# Substitutions in a minibinder against an NlpC/P60 family protein

The binder covers a loop-rich surface of an NlpC/P60 family protein from Nonomuraea, where glycines leave the backbone accessible beside a tryptophan, an isoleucine and several charged side chains. All structures and outcomes here come from computation, not from measurements of binding.

Target: MKGRWTRTLIAAACAIACTFNGRSATGIIALRAALEMIGVPYSWGGGGVHGPGYGIGKGAKTKGFDCSGLAEYAYARAGALIGSTTQEQWRSGIQVQKELVEPGDLVFYDNEPQRAGPEHVGIAVDGEKMVHAPYTGAFVRVDRLEREDFLGVVRPGVGRAGLEV

Starting binder: QKSMFEQRSPEEQERLYRKLLQPLANNGGKLPAAENEDLAEFFGLPPGYSFDPNDPKSKDAKGSSKTPVEKLADDPEYQAFLAQ

Backbone model:
């Protein structure tokens, strides 16, 4: 007797597990898409579901991403719509304890206490690193997940308000 | 006559409006001064314009007529869409 695991059966098992575990496969695909964008410049208001785009202000002539634009692009590549802003993305799924962060989870930061909601978003690489579009003059890159302004973790999911097609 | 916003494609206009102006309408219009200046310039608003709807400068700071962005922001159909 030999165990027989076809690619179809393995793919089906992964899809079922990801559905039960909050779409881990979607997060992995999104993370890969974001990592492929390393080196793309930051552009305020730039980018979205279709890829890099021209921003505004100093970014008006820079084809790239801002933080939420990169996250939106990454999840669009994975077949999910999470919204265009950090505020929409903050509400795009379930809140996850920092210690349970998984690759592809959205990690949020709040460095502007005078404004409501999170100011920055990245995509977790693992429990210690995230990929993001950091700020004007920088490029999409991997940085430490742990920051003084850390706010929380969201795992995007099917059927959330604002995610329906 | 056309603002930088009006020169963008309709798809980019919707994306940029949802991404940059919609959060301001929901969050009281507060921005750091440099960002407010860049955004006002992009949408063709007068120098010194403030996106805070309670700031006198958020209206006709120079007496200019409403821009397309301001007209859309005042549209009841659009306001209902934002409240969704």

In the 84-residue starting binder, L16, L20, L39 and F42 gather around target I56. Binder R8 and R15 hydrogen-bond to loop backbone, while K19 forms a salt bridge with target D66. Each round modifies the best design so far, called the reference, and its substitutions are kept only if they improve on it.

## Round 1

With R8H, L31Q and P32I, the design is predicted to bind more weakly. In the reference, binder R8 hydrogen-bonds to the backbone of target Y54 and G55, and binder P32 rests against target R115, which L31 only grazes. Histidine may be too short to replace arginine, but the variant cannot be placed reliably enough to tell.

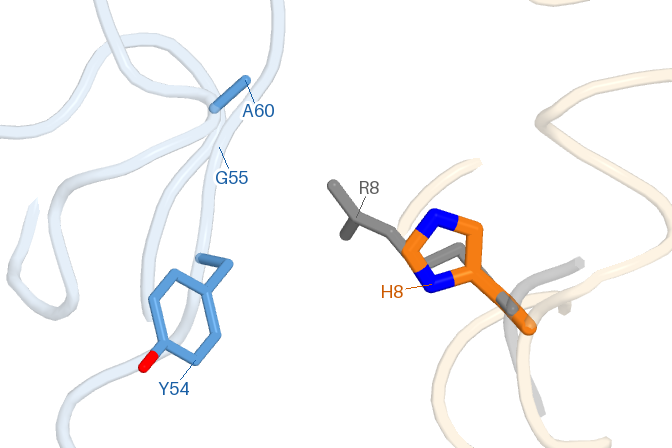
R8H, with the old side chain in gray, the new one in orange and target Y54, G55 and A60 in blue. In every panel, a dashed line is a polar contact in that particular model; the text follows the consensus of the predictions, so the two can differ.

## Round 2

P23F, N26Q and E70A give a design that is predicted to bind more tightly and becomes the reference. In helix 1, P23 hardly reaches the target, whereas F23 packs against target W44. The longer Q26 gains hydrogen bonds to the backbone of target A116 and P118. Binder position 70 has no stable contact either way.

The binder also shifts, adding salt bridges from R15 and R18 to target E72 and E88, respectively, while L20 and E35 lose some packing. Both helix 1 substitutions are plausible contributors.

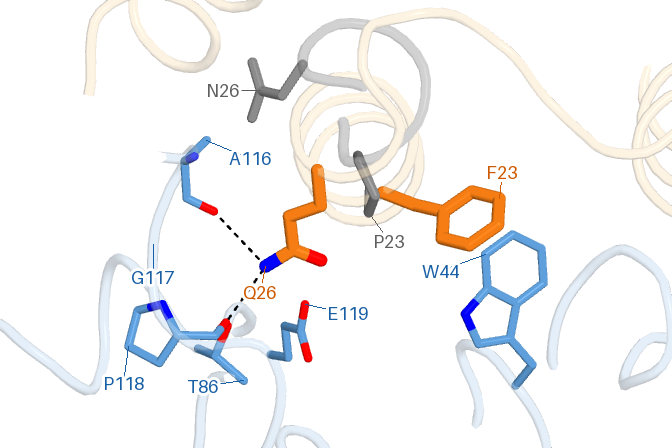
N26Q and P23F near target W44, A116 and P118, with the old binder superimposed on the new pose.

## Round 3

The combination of R8M, F23P and D74N is predicted to bind far more weakly, and yields no dependable model of the complex. Methionine cannot make R8's hydrogen bonds, and proline removes the ring that meets target W44 and may distort helix 1. Binder D74 has no lasting contact to lose.

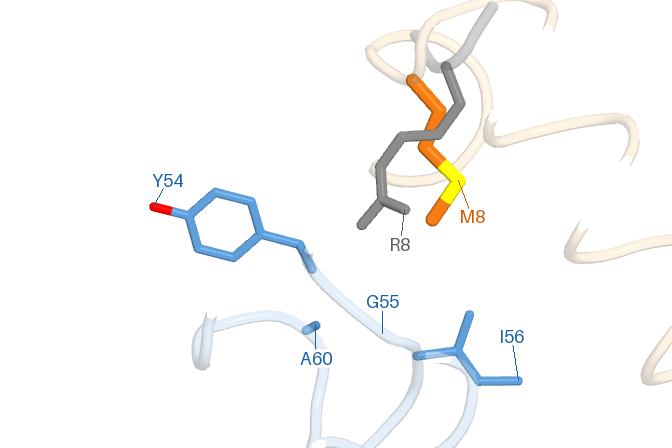
R8M beside target Y54, G55, I56 and A60.

## Round 4

A variant carrying L16Y, K19R and F23G is predicted to bind much more weakly. Its placement is uncertain, but all three positions contact the target in the reference. Tyrosine may crowd target G45 and I56, and glycine leaves no side chain for target W44. Arginine keeps K19's charge, yet its broader tip may fit poorly among target D66, S68 and S84.

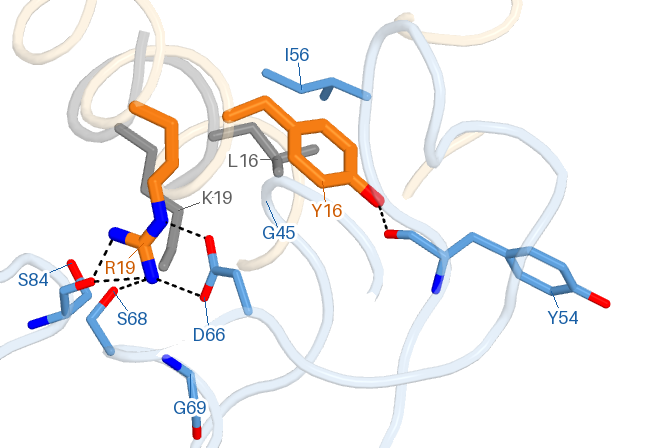
K19R and L16Y with target G45, I56, D66, S68 and S84.

## Round 5

After E11D, K19M and Q26D, the binder is predicted to bind far more weakly, with no well-defined position on the target. Methionine cannot form K19's salt bridge or hydrogen bonds. Aspartate lacks the reach and donor group that Q26 offers the target backbone. Binder E11 only brushes target H50, so its replacement probably matters less.

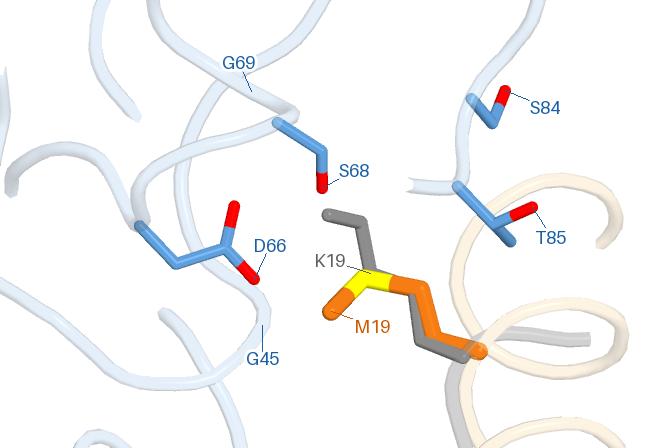
K19M among target G45, D66, S68 and S84.

## Round 6

R8M, Y17M and D74N produce a design predicted to bind more weakly. M8 merely skims target Y54 and G55, where arginine hydrogen-bonds to the backbone. Binder positions 17 and 74 have no stable contacts, although several others rearrange. Round 3 shares R8M and D74N, so its larger loss suggests an additional cost from F23P.

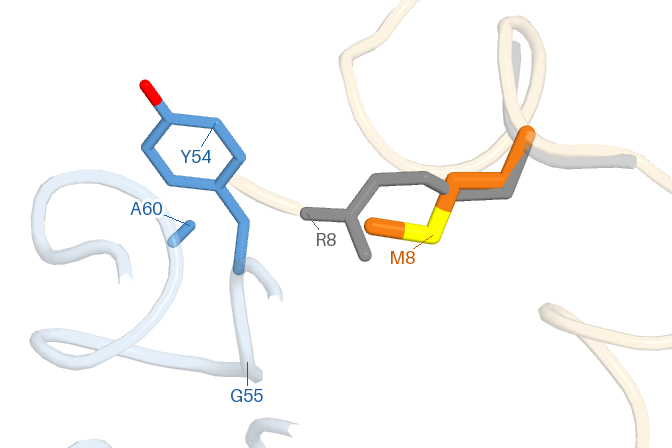
R8M next to target Y54, G55 and A60.

## Round 7

With M4L, L16D and N27S, the design is predicted to bind far more tightly, and all three are carried forward. D16 keeps leucine's packing against target I56 but not G45, while binder positions 4 and 27 remain marginal. Binder Q22 and Q26 gain hydrogen bonds to target S68 and T86, respectively, as other contacts disappear, including R15's salt bridge.

A smaller residue at position 16 may let helix 1 settle better, but the contacts do not fully explain so large a gain.

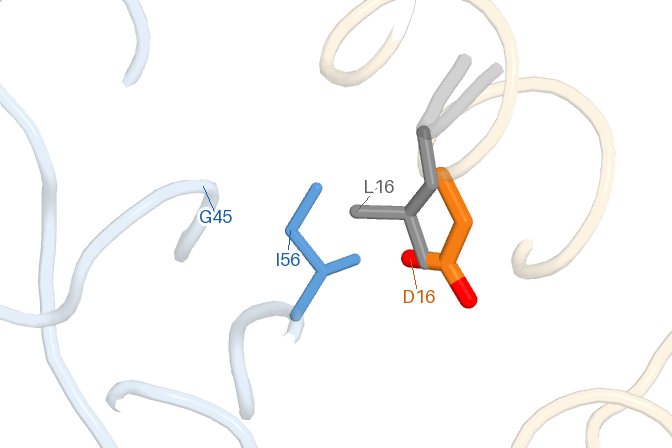
L16D beside target G45 and I56.

## Round 8

The Q22F, G29Q and F42Y variant is predicted to bind much more weakly, and its docking is unresolved. Phenylalanine cannot reproduce Q22's hydrogen bonds to target S68 and the T86 backbone. Tyrosine adds a hydroxyl to a ring that meets nonpolar target I56 and A60. Binder G29 has no regular contact, though replacing it could strain its loop.

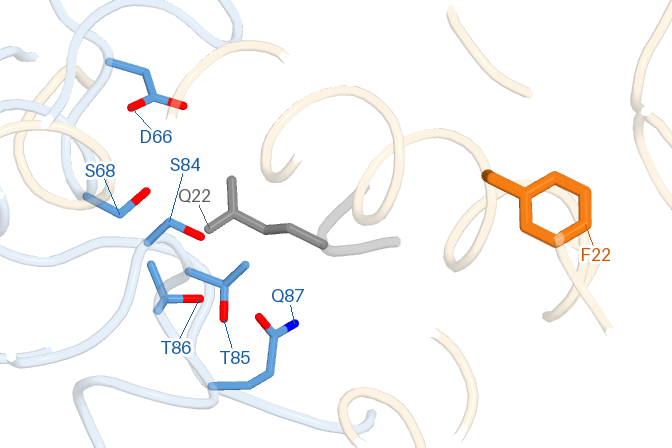
Q22F near target D66, S68, T85 and T86, with the variant superimposed on the earlier pose.

## Round 9

Given R8Q, Q26M and Q84Y, the binder is predicted to bind more weakly. Q8 loses arginine's hold on target Y54 and G55. M26 still lies against target E119 but gives up hydrogen bonds to target T86, R115 and P118. Binder Y84 gains packing on target Q87 and R91 and a hydrogen bond to the latter, apparently too little to compensate.

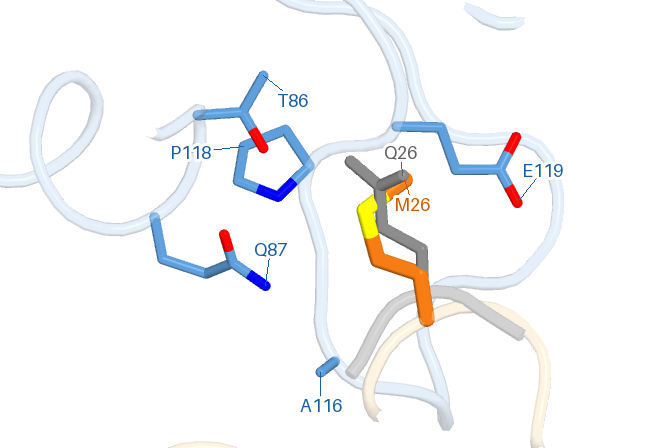
Q26M with target T86, P118 and E119.

## Round 10

L4M, D16L and F23P yield a design predicted to bind far more weakly. L16 regains target G45 and M4 remains peripheral, but P23 loses the packing against target W44. The hydrogen bonds of binder Q22 and Q26 are also disturbed. The cost of proline cannot be separated from that of reversing two round 7 substitutions.

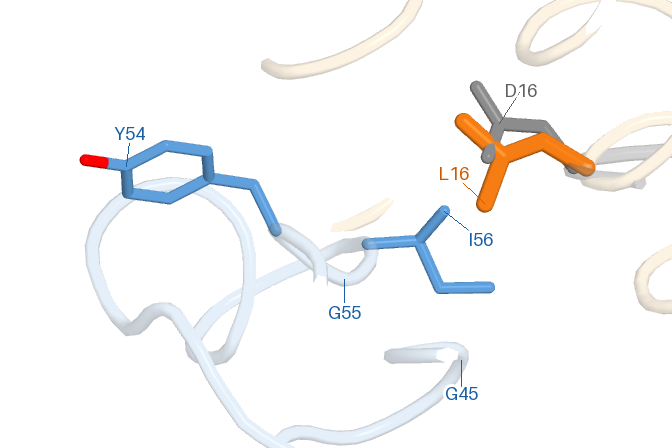
D16L near target G45, Y54, G55 and I56.

## Round 11

A design with L39N, F42W and Q84M is predicted to bind more weakly. In helix 2, L39 spans target W44, I56 and G57, whereas polar N39 reaches only W44. Binder W42 keeps phenylalanine's partners, and position 84 stays marginal. Lost hydrophobic packing at position 39 is a likely cause, despite contacts gained by binder R15 and E35.

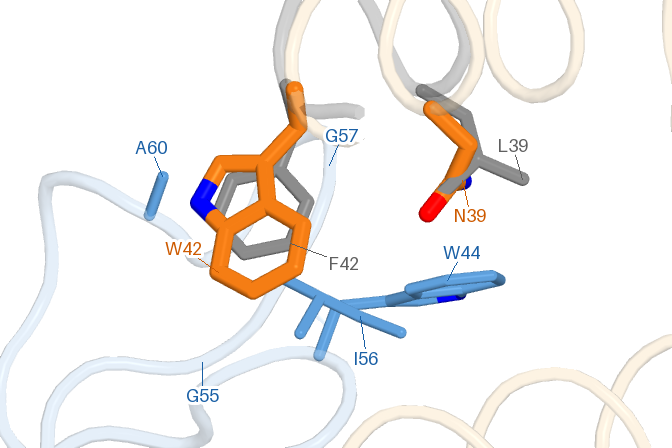
F42W and L39N with target W44, I56, G57 and A60.

## Round 12

Once E11T, D16K and E35D are introduced, the binder is predicted to bind far more weakly, and no trustworthy complex emerges. Shorter side chains may break E11's hydrogen bond to target H50 and E35's salt bridge to target K58. Lysine also adds length and reverses the charge beside target I56.

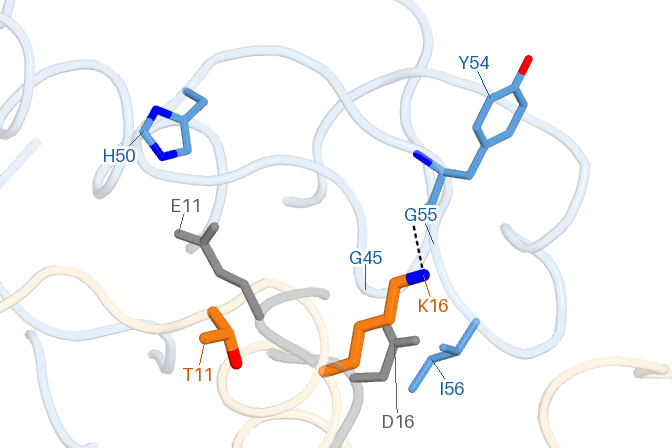
D16K and E11T near target G45, H50 and I56.

## Round 13

The S64K, T67A and P68L variant is predicted to bind more tightly and becomes the reference. These helix 3 positions have no persistent target contact before or after, so the contacts do not explain the gain. Alanine and leucine generally suit helices better than threonine and proline, which may help the binder's own fold.

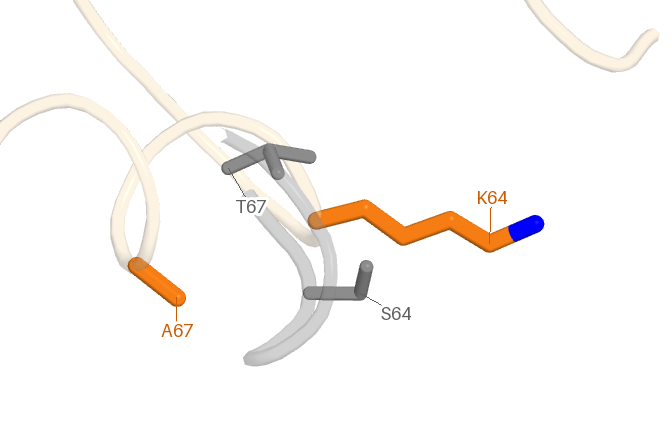
S64K and T67A, with no target residue close enough to draw.

## Round 14

R8E, E35N and L39F leave a design predicted to bind much more weakly, with no reliable placement. Glutamate cannot donate R8's hydrogen bond to the target G55 backbone, and neutral asparagine cannot form a salt bridge with target K58. Phenylalanine may overfill L39's place against target W44, I56 and G57.

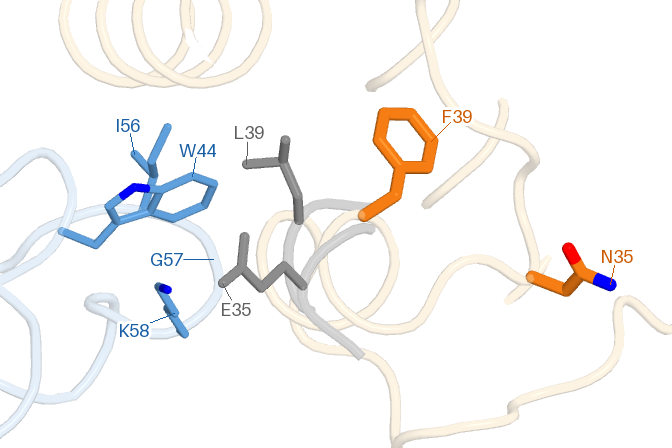
E35N and L39F near target W44, I56, G57 and K58, with the variant superimposed on the earlier pose.

## Round 15

With R15Q, L39R and F81L, the design is predicted to bind far more weakly. Its geometry is uncertain, leaving the reference as the only guide. Glutamine may fall short of R15's backbone partners, target G45 and G47. R39 brings charge into a hydrophobic contact, and L81 removes the ring lying against target Q87.

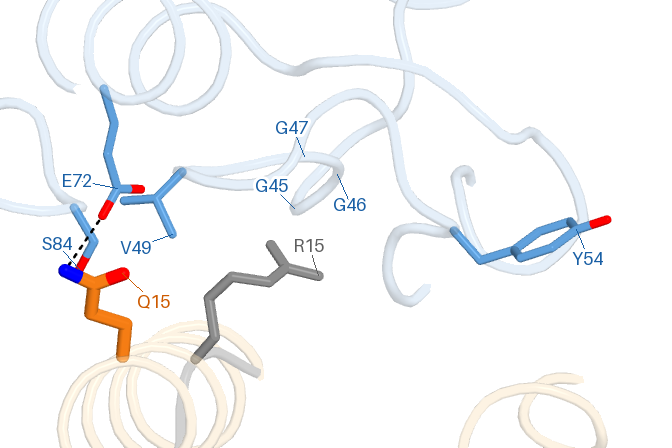
R15Q beside target G45, G47, E72 and S84.

## Round 16

The pair R15Y and A25M gives a binder predicted to bind more tightly, and both are retained. In place of arginine's backbone bonds, Y15 packs against target G47, G48 and S84 and hydrogen-bonds to target E72 and the G48 backbone. A flat ring with a polar tip plausibly suits this glycine-rich surface. M25 packs against target Q87, which alanine scarcely reaches, so either substitution may contribute.

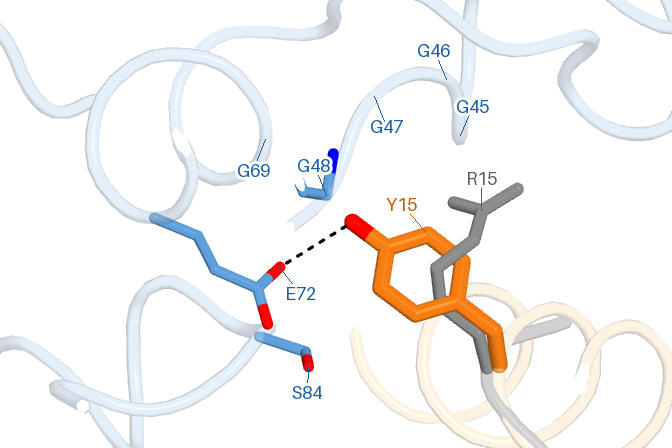
R15Y with target G47, G48, E72 and S84.

## Round 17

After L31W and E77D, the design is predicted to bind more weakly. L31 rests against target W44, but the bulkier W31 holds no contact, suggesting that it does not fit there. Binder D77 loses glutamate's faint contact with target R91, and binder Q26 no longer packs against target E119.

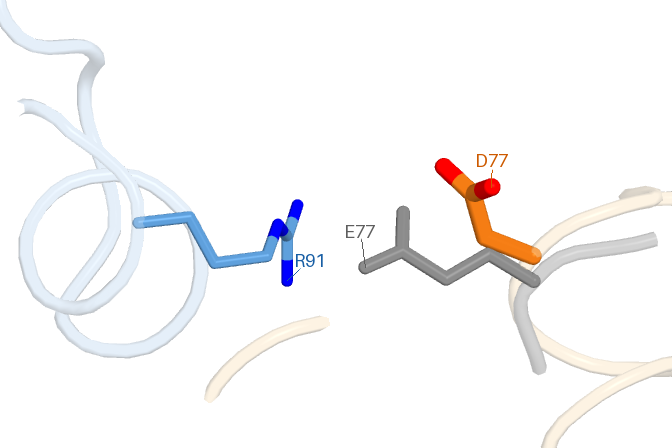
E77D near target R91.

## Round 18

K19M and F43V make a variant that is predicted to bind far more weakly and cannot be docked with confidence. As in round 5, methionine removes the charged group that pairs with target D66 and hydrogen-bonds to target S68 and the S84 backbone. Binder F43 only grazes target I56, making K19M the likelier cause, although valine could also disturb the binder's fold.

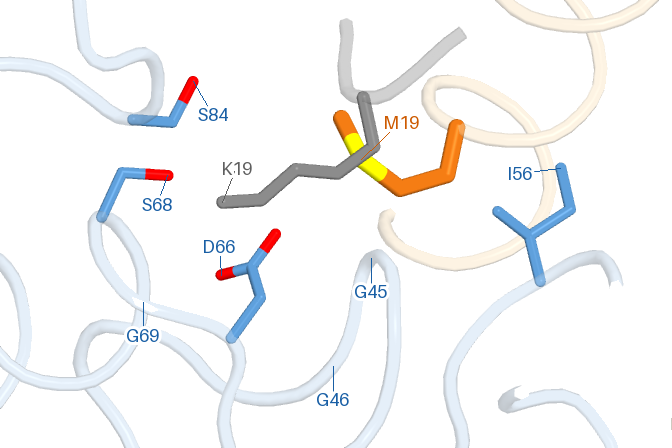
K19M among target G45, D66, S68 and S84.

## The final design and what the target favors

The best design is that of round 16, which is predicted to bind far more tightly than the start and has a confidently modelled interface. It carries M4L, R15Y, L16D, P23F, A25M, N26Q, N27S, S64K, T67A, P68L and E70A.

Final binder: QKSLFEQRSPEEQEYDYRKLLQFLMQSGGKLPAAENEDLAEFFGLPPGYSFDPNDPKSKDAKGKSKALVAKLADDPEYQAFLAQ

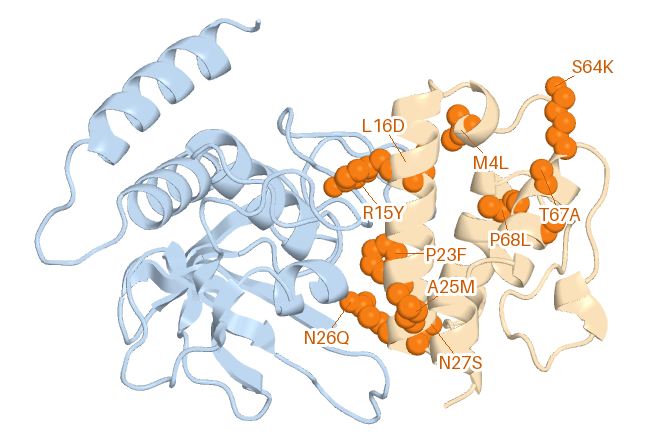
The final complex, with the target in pale blue, the binder in pale orange and side chains that differ from the start as orange spheres.

The predictions favor a polar network along binder helix 1: lysine at 19 for target D66, arginine at 18 for target E88, and glutamines at 22 and 26 for target S68, T86 and nearby backbone. Against the glycine-rich loops, they favor arginine at binder position 8, tyrosine at 15 and the small aspartate at 16. Target W44 and I56 are best covered by an aromatic ring at binder position 23, leucines at 31 and 39, and phenylalanine at 42. Binder E35 and M25 add contacts with target K58 and Q87, respectively.

Because substitutions come in groups, these individual preferences are inferences. The predictions argue against removing the charge at binder position 19, losing hydrogen-bond donors at 8, 22 or 26, placing proline or glycine at 23, adding bulk at 16 or 31, and making 39 polar.